Researcher: The target is the Salmonella SPI-2 type 3 secretion system stator protein: MSFTSLPLTEINHKLPARNIIESQWITLQLTLFAQEQQAKRVSHAIVSSAYRKAEKIIRDAYRYQREQKVEQQQELACLRKNTLEKMEVEWLEQHVKHLQDDENQFRSLVDHAAHHIKNSIEQVLLAWFDQQSVDSVMCHRLARQATAMAEEGALYLRIHPEKEALMRETFGKRFTLIIEPGFSPDQAELSSTRYAVEFSLSRHFNALLKWLRNGEDKRGSDEY

The starting design is a 63-residue minibinder: SLEEFKKAARLLGLDDVVEQAESVAESGSKDGQYDLLDEAFDSEDDPERFRSGYILAIAIAAS

Backbone model:
Amino acid sequence: MSFTSLPLTEINHKLPARNIIESQWITLQLTLFAQEQQAKRVSHAIVSSAYRKAEKIIRDAYRYQREQKVEQQQELACLRKNTLEKMEVEWLEQHVKHLQDDENQFRSLVDHAAHHIKNSIEQVLLAWFDQQSVDSVMCHRLARQATAMAEEGALYLRIHPEKEALMRETFGKRFTLIIEPGFSPDQAELSSTRYAVEFSLSRHFNALLKWLRNGEDKRGSDEY
Amino acid sequence: SLEEFKKAARLLGLDDVVEQAESVAESGSKDGQYDLLDEAFDSEDDPERFRSGYILAIAIAAS
Repeated sequence: MSFTSLPLTEINHKLPARNIIESQWITLQLTLFAQEQQAKRVSHAIVSSAYRKAEKIIRDAYRYQREQKVEQQQELACLRKNTLEKMEVEWLEQHVKHLQDDENQFRSLVDHAAHHIKNSIEQVLLAWFDQQSVDSVMCHRLARQATAMAEEGALYLRIHPEKEALMRETFGKRFTLIIEPGFSPDQAELSSTRYAVEFSLSRHFNALLKWLRNGEDKRGSDEY
Repeated sequence: SLEEFKKAARLLGLDDVVEQAESVAESGSKDGQYDLLDEAFDSEDDPERFRSGYILAIAIAAS
């Protein structure tokens, strides 16, 4: 029995090698488990971060969409207001122009009516005056003027020689007659010390008719 | 015509023009017509002259 070959070789080779291998294998399994748990934590963090980023993108998109919608509604409201104000101004301008055109047409109609009335008055007066006695009209006018001058005292009547007999018969007690050969037969002057009233029936009547005709005067000389 | 004169005067608010002219026409006197003629001759402004001439024209047409 050799003490040196069997017990020493077997004991040394078994004990150290097996205990070291078992400890290293346990350490390797613990390290692999730790790495797997770390990879799961990192993967969870990446997915959670991706979900938070996705939520942020969706919220930002909804906020942007809502902000754009509010801005568009404000722009539409402003455009409506400005368009309604512009339409109101345009309608008022057209309405004022229409009223002005109607007033101008009414004034033109009134002017034509006045012109037509003045023409009718002229025609009536002309026909009537041709039928009147010059002596009757003159005597009436002189009697009226004498009444208006009643406070003047002495009155002087200047007349045409043809009218002397008539005026002396009618007014000889009231007026001092003066014969004026330069007067027309329808001309007379009634005077006091203060003032005189002269008239000629033909001149006064023609002035009245001329006034009626001149009230019809048109710029541009339309012939009717 | 007479009715056109009266209608025009009333439309213009000159109802007193028609009444004065009818009064002169009803009198039948040329003195009223000659008074209106004298007022037209002595008128100093166009509104007064127009009024007197209008009254006279209606009074002539009515008589």

Where do they meet?

Modeller: Binder helices 1 and 4 cover a hydrophobic stretch including target I117, I121 and V124, with helix 4 also reaching W211. Helix 3 faces target W128, F205, L208 and the basic R141 and R144. All structures and binding effects here are computed predictions, not laboratory measurements. Each trial mutates the parent, the best binder so far.

Researcher: Does A8I with Y34W and Y54L at least match the parent?

Modeller: Binder A8, in helix 1, grazes target I117. Y34, in helix 3, lies against target W128, S136, V137 and H140 and hydrogen-bonds to Q132. Y54, in helix 4, covers target I117 and I121. The variant is predicted to fall far short. It has no reliable placement, leaving the cause unclear.

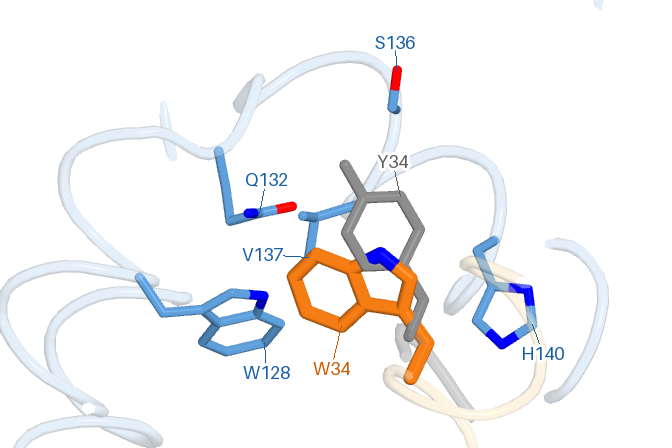
Y34W, with the old side chain gray, the new one orange, and target W128, Q132, V137 and H140 blue. Throughout, dashed lines are the polar contacts of just the one model drawn; the description keeps to bonds found in a majority of the models.

Researcher: Predict how Y34W, G53L and A57I together affect engagement.

Modeller: Y34 holds target Q132, while in helix 4, G53 skims target I121 and A57 meets I121 and V124. Predicted engagement is weaker. W34 keeps the hydrogen bond, L53 reaches target L125 and W211, and I57 adds L125. However, binder F50 and Y54 lose target I117, so the combined bulk may displace helix 4.

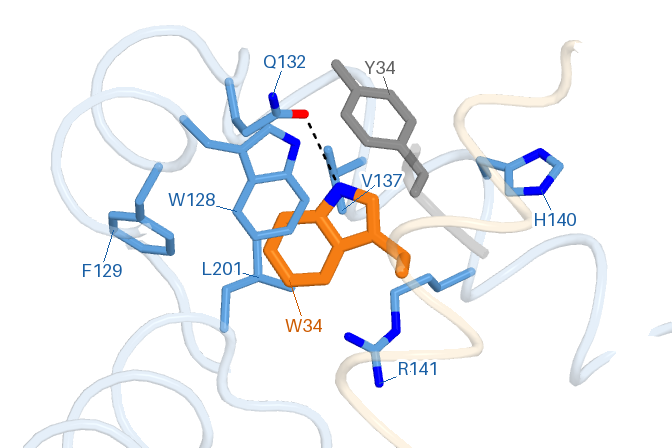
Y34W among target W128, F129, Q132 and V137.

Researcher: Is D35A with L37F and R49Y an improvement?

Modeller: In helix 3, D35 bonds to target H140 and R144, and L37 touches W128. R49, in helix 4, rests on target L208 and W211. The prediction is a large step backward, with no trustworthy bound arrangement. Lost polar contacts or crowding by the rings could contribute.

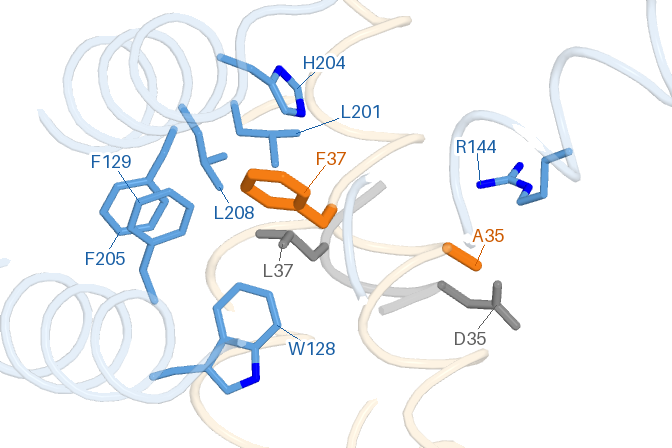
L37F and D35A near target W128, R144, F205 and L208.

Researcher: What does Y54I alone do to the interaction?

Modeller: The tyrosine spans target I117 and I121. Replacing it loosens the modelled interaction. I54 retains only I121, and binder F5 shifts from target V124 to I117. The shorter, beta-branched side chain may fit this surface less well.

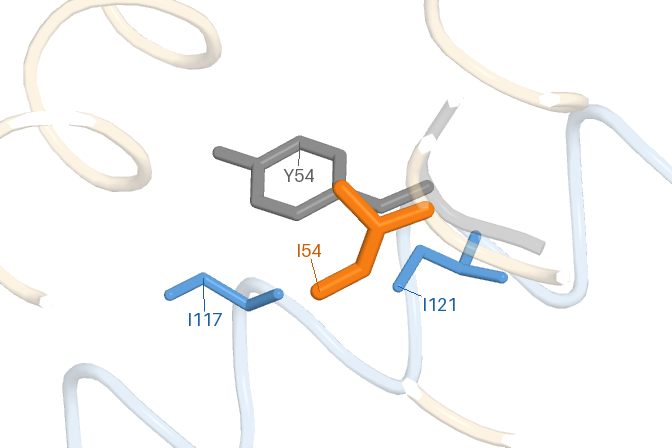
Y54I beside target I117 and I121.

Researcher: Does A8S with G53L and Y54L clear the parent's bar?

Modeller: A8 and G53 lightly touch target I117 and I121 respectively, and Y54 contacts both. The variant is predicted to surpass the parent and replaces it. S8 still grazes I117, L54 keeps I121, and L53 reaches target L125, L208 and W211. Binder D42 takes over from D35 in pairing with target R144. Leucine plausibly fills space glycine left empty and steadies the helix, though G53L also appeared in a losing combination.

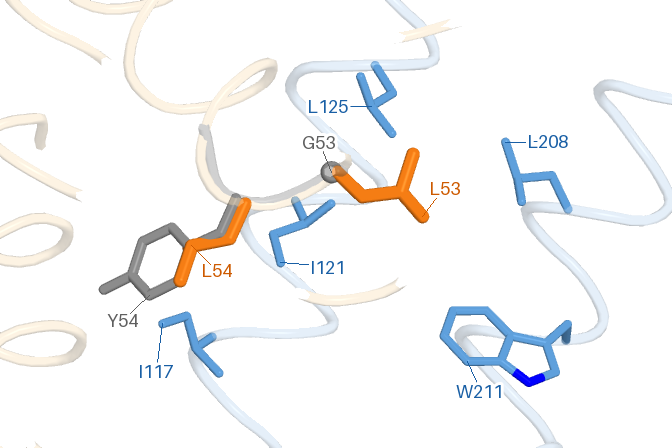
G53L and Y54L with target I117, I121, L125, L208 and W211.

Researcher: What consequence do you expect from F50L?

Modeller: F50, in helix 4, now sits against target I121 and L212. Expect much weaker engagement, with no dependable docking. Since leucine is also hydrophobic, the ring's size and shape probably matter.

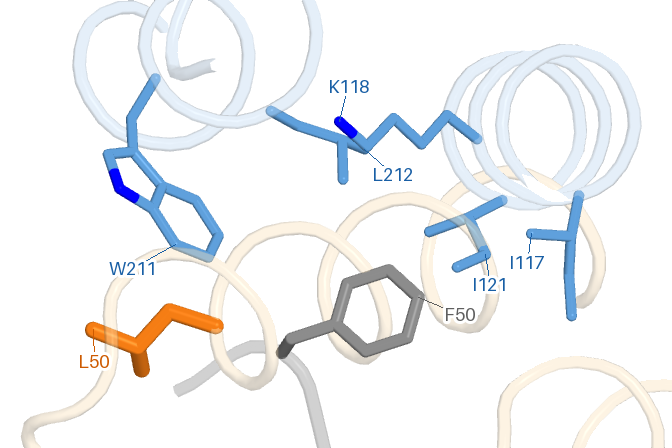
F50L, laid onto the parent's pose, near target I121, W211 and L212.

Researcher: Would F5L, V17I and S43T improve on the parent?

Modeller: F5, in helix 1, touches target I117, S120 and I121. V17 in helix 2 and S43 in a loop make no lasting contact. The prediction is roughly equal, so the parent stays. L5 keeps only I117, while binder D35 regains its salt bridge to target R144, perhaps compensating.

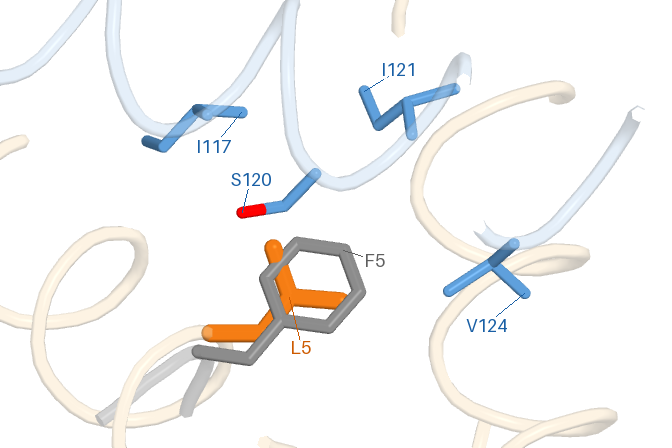
F5L facing target I117, S120, I121 and V124.

Researcher: Say what F5T, Y34S and A57Y do together.

Modeller: F5 and A57 both meet target I121, and Y34 nestles by W128 and Q132. The computed interaction loosens greatly, and no convincing complex forms. Small polar residues may sacrifice aromatic packing, while tyrosine may overcrowd position 57.

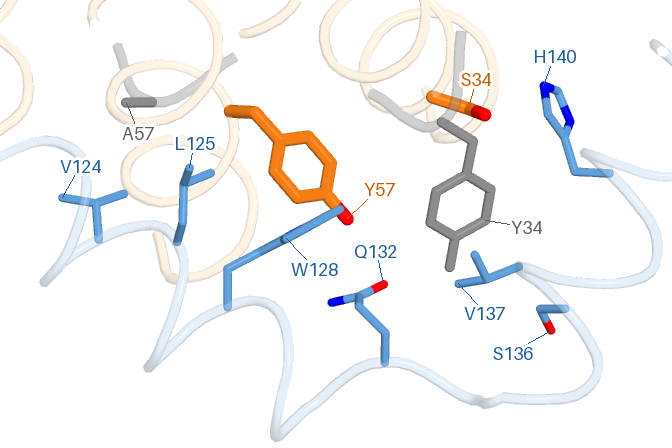
Y34S and A57Y, laid onto the parent's pose, near target V124, W128 and Q132.

Researcher: Is L11I at least as good as the parent?

Modeller: L11, in helix 1, just brushes target A113. The variant is predicted to match the parent and is not kept. I11 sits more snugly on A113, apparently too small a change to matter.

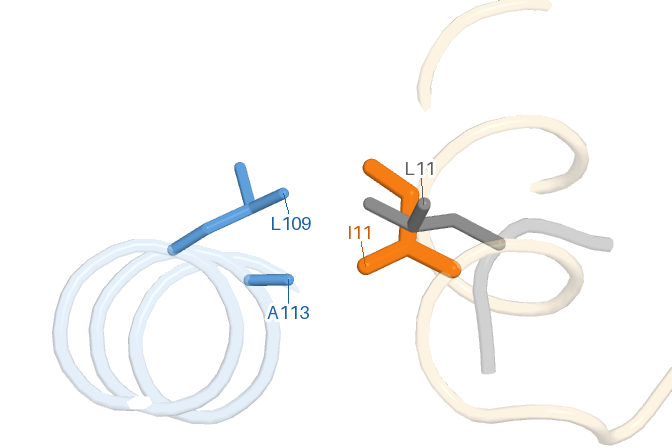
L11I beside target L109 and A113.

Researcher: Predict engagement with Y34R, F41P and L53E.

Modeller: Y34 adjoins target W128 and H140. F41, in helix 3, fits among target L201, H204, F205 and L208, and L53 meets L125, L208 and W211. Predicted engagement is far weaker, with no credible placement. Proline could disrupt the helix, glutamate could bury a charge, and arginine approaches a basic patch, but these effects cannot be separated.

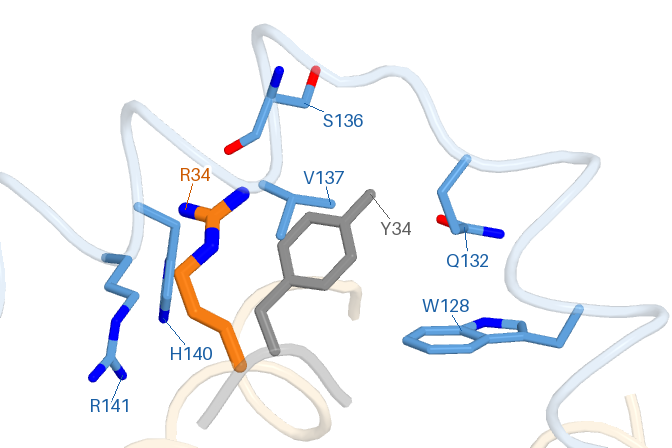
Y34R, laid onto the parent's pose, near target W128, Q132, H140 and R141.

Researcher: Are Q33Y, E39A and L56I a step forward?

Modeller: In helix 3, Q33 hydrogen-bonds to target W128 and E39 skims R144. L56, in helix 4, contacts target L125 and W128. They are a predicted step backward. Y33 trades the hydrogen bond for packing, A39 remains marginal, and I56 loses W128 and scarcely reaches L125. A poorer fit around W128 may be responsible.

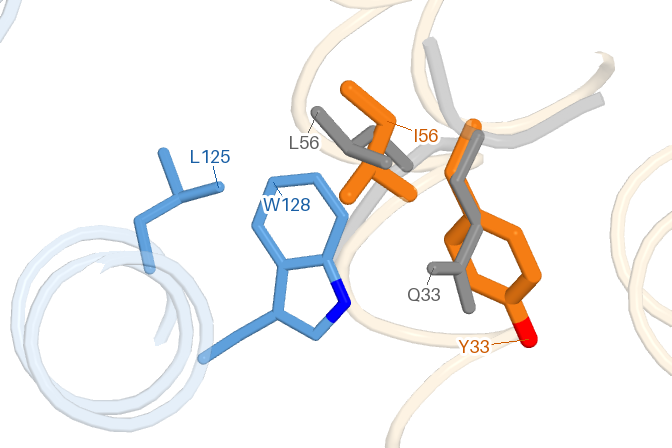
L56I and Q33Y beside target L125 and W128.

Researcher: What does S29D do?

Modeller: S29 lies in a loop without steady target contact. The modelled interaction holds about level, and the parent stays. Aspartate finds no partner either, which probably explains it.

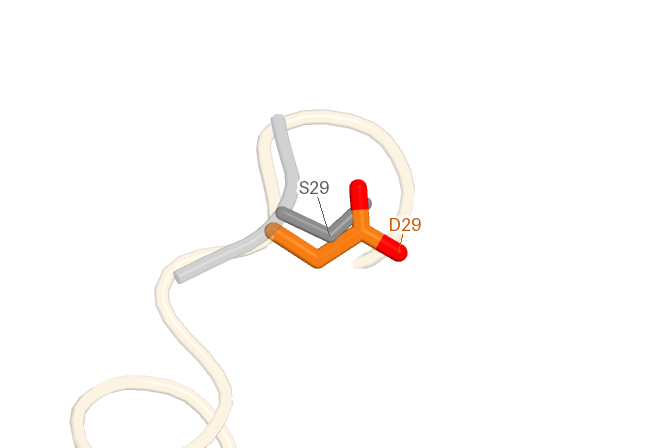
S29D, with no target residue close enough to draw.

Researcher: Does K6A with L14Y and P47D meet the bar?

Modeller: K6 in helix 1, L14 in a loop and P47 in helix 4 all lack stable target contacts. The variant exceeds the bar in prediction and becomes the parent. D47 forms a salt bridge with target R219, which Y14 grazes, while A6 stays clear. Binder L11 and L12 gain target A113 and A114 respectively. Both the charge pair and the extra packing may help, but no mutation is tested alone.

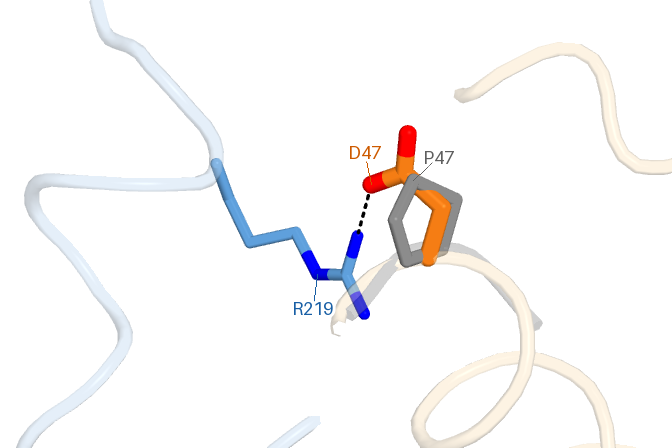
P47D with target R219.

Researcher: How should F5L, L37F and A61L affect engagement?

Modeller: F5 touches target I117, S120, I121 and V124, L37 touches W128, and A61 in helix 4 has no regular partner. Expect little change, so the parent stays. F37 adds target F129, V137, F205 and L208, and L61 reaches V124, but L5 loses I121 and V124. Gains and losses may cancel. Evidently L37F can be accommodated here.

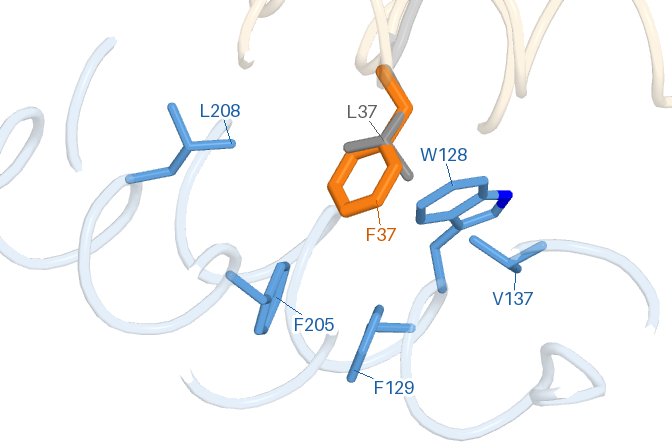
L37F among target W128, F129, V137, F205 and L208.

Researcher: Is I55M an improvement?

Modeller: I55, in helix 4, has no consistent target contact. The mutation is a predicted improvement and is kept. M55 makes no steady contact either. Binder L12 replaces L11 against target A113, but the contacts do not explain the gain.

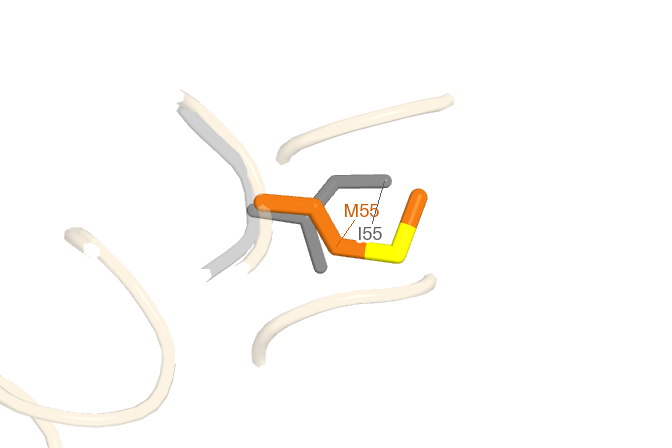
I55M, with no target residue near enough to show.

Researcher: Which design is best overall?

Modeller: The one carrying K6A, A8S, L14Y, P47D, G53L, Y54L and I55M, predicted to be far better than the start, with a confidently modelled interface: SLEEFAKSARLLGYDDVVEQAESVAESGSKDGQYDLLDEAFDSEDDDERFRSLLMLAIAIAAS

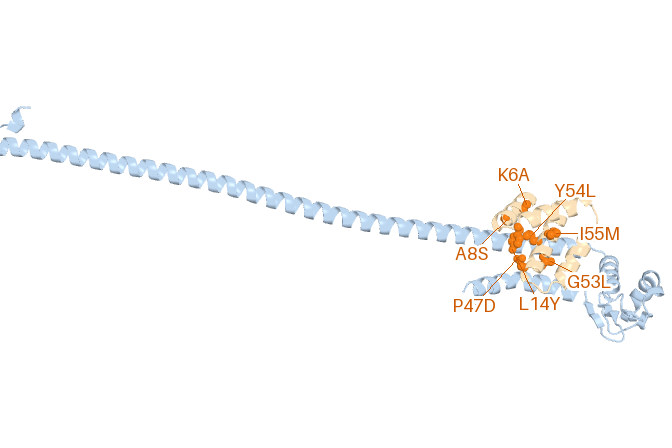
The final complex, with the target pale blue, the binder pale orange and side chains that differ from the start as orange spheres.

Researcher: What does this target want from a binder?

Modeller: The predictions favor a closely fitted hydrophobic face. On helix 4, that means aromatic F50 against target I121 and L212, leucines at 53, 54 and 56 against target W211, I117 and L125 respectively, and probably a small residue at 57. Methionine is favored at 55 for unclear reasons. On helix 1, F5 and L12 extend the coverage around target I117.

On helix 3, they favor keeping Y34 by target W128 and Q132, Q33 bonded to W128, and F41 by target F205, although these were only changed in combinations. Acidic D38 and D42 complement target R141 and R144. The pairing of D47 with target R219 is less certain, as it does not persist in the final interface.

They argue against leucine at 50 and isoleucine at 54 and, more tentatively, against replacing Y34, enlarging A57, or putting charge or proline into the hydrophobic face.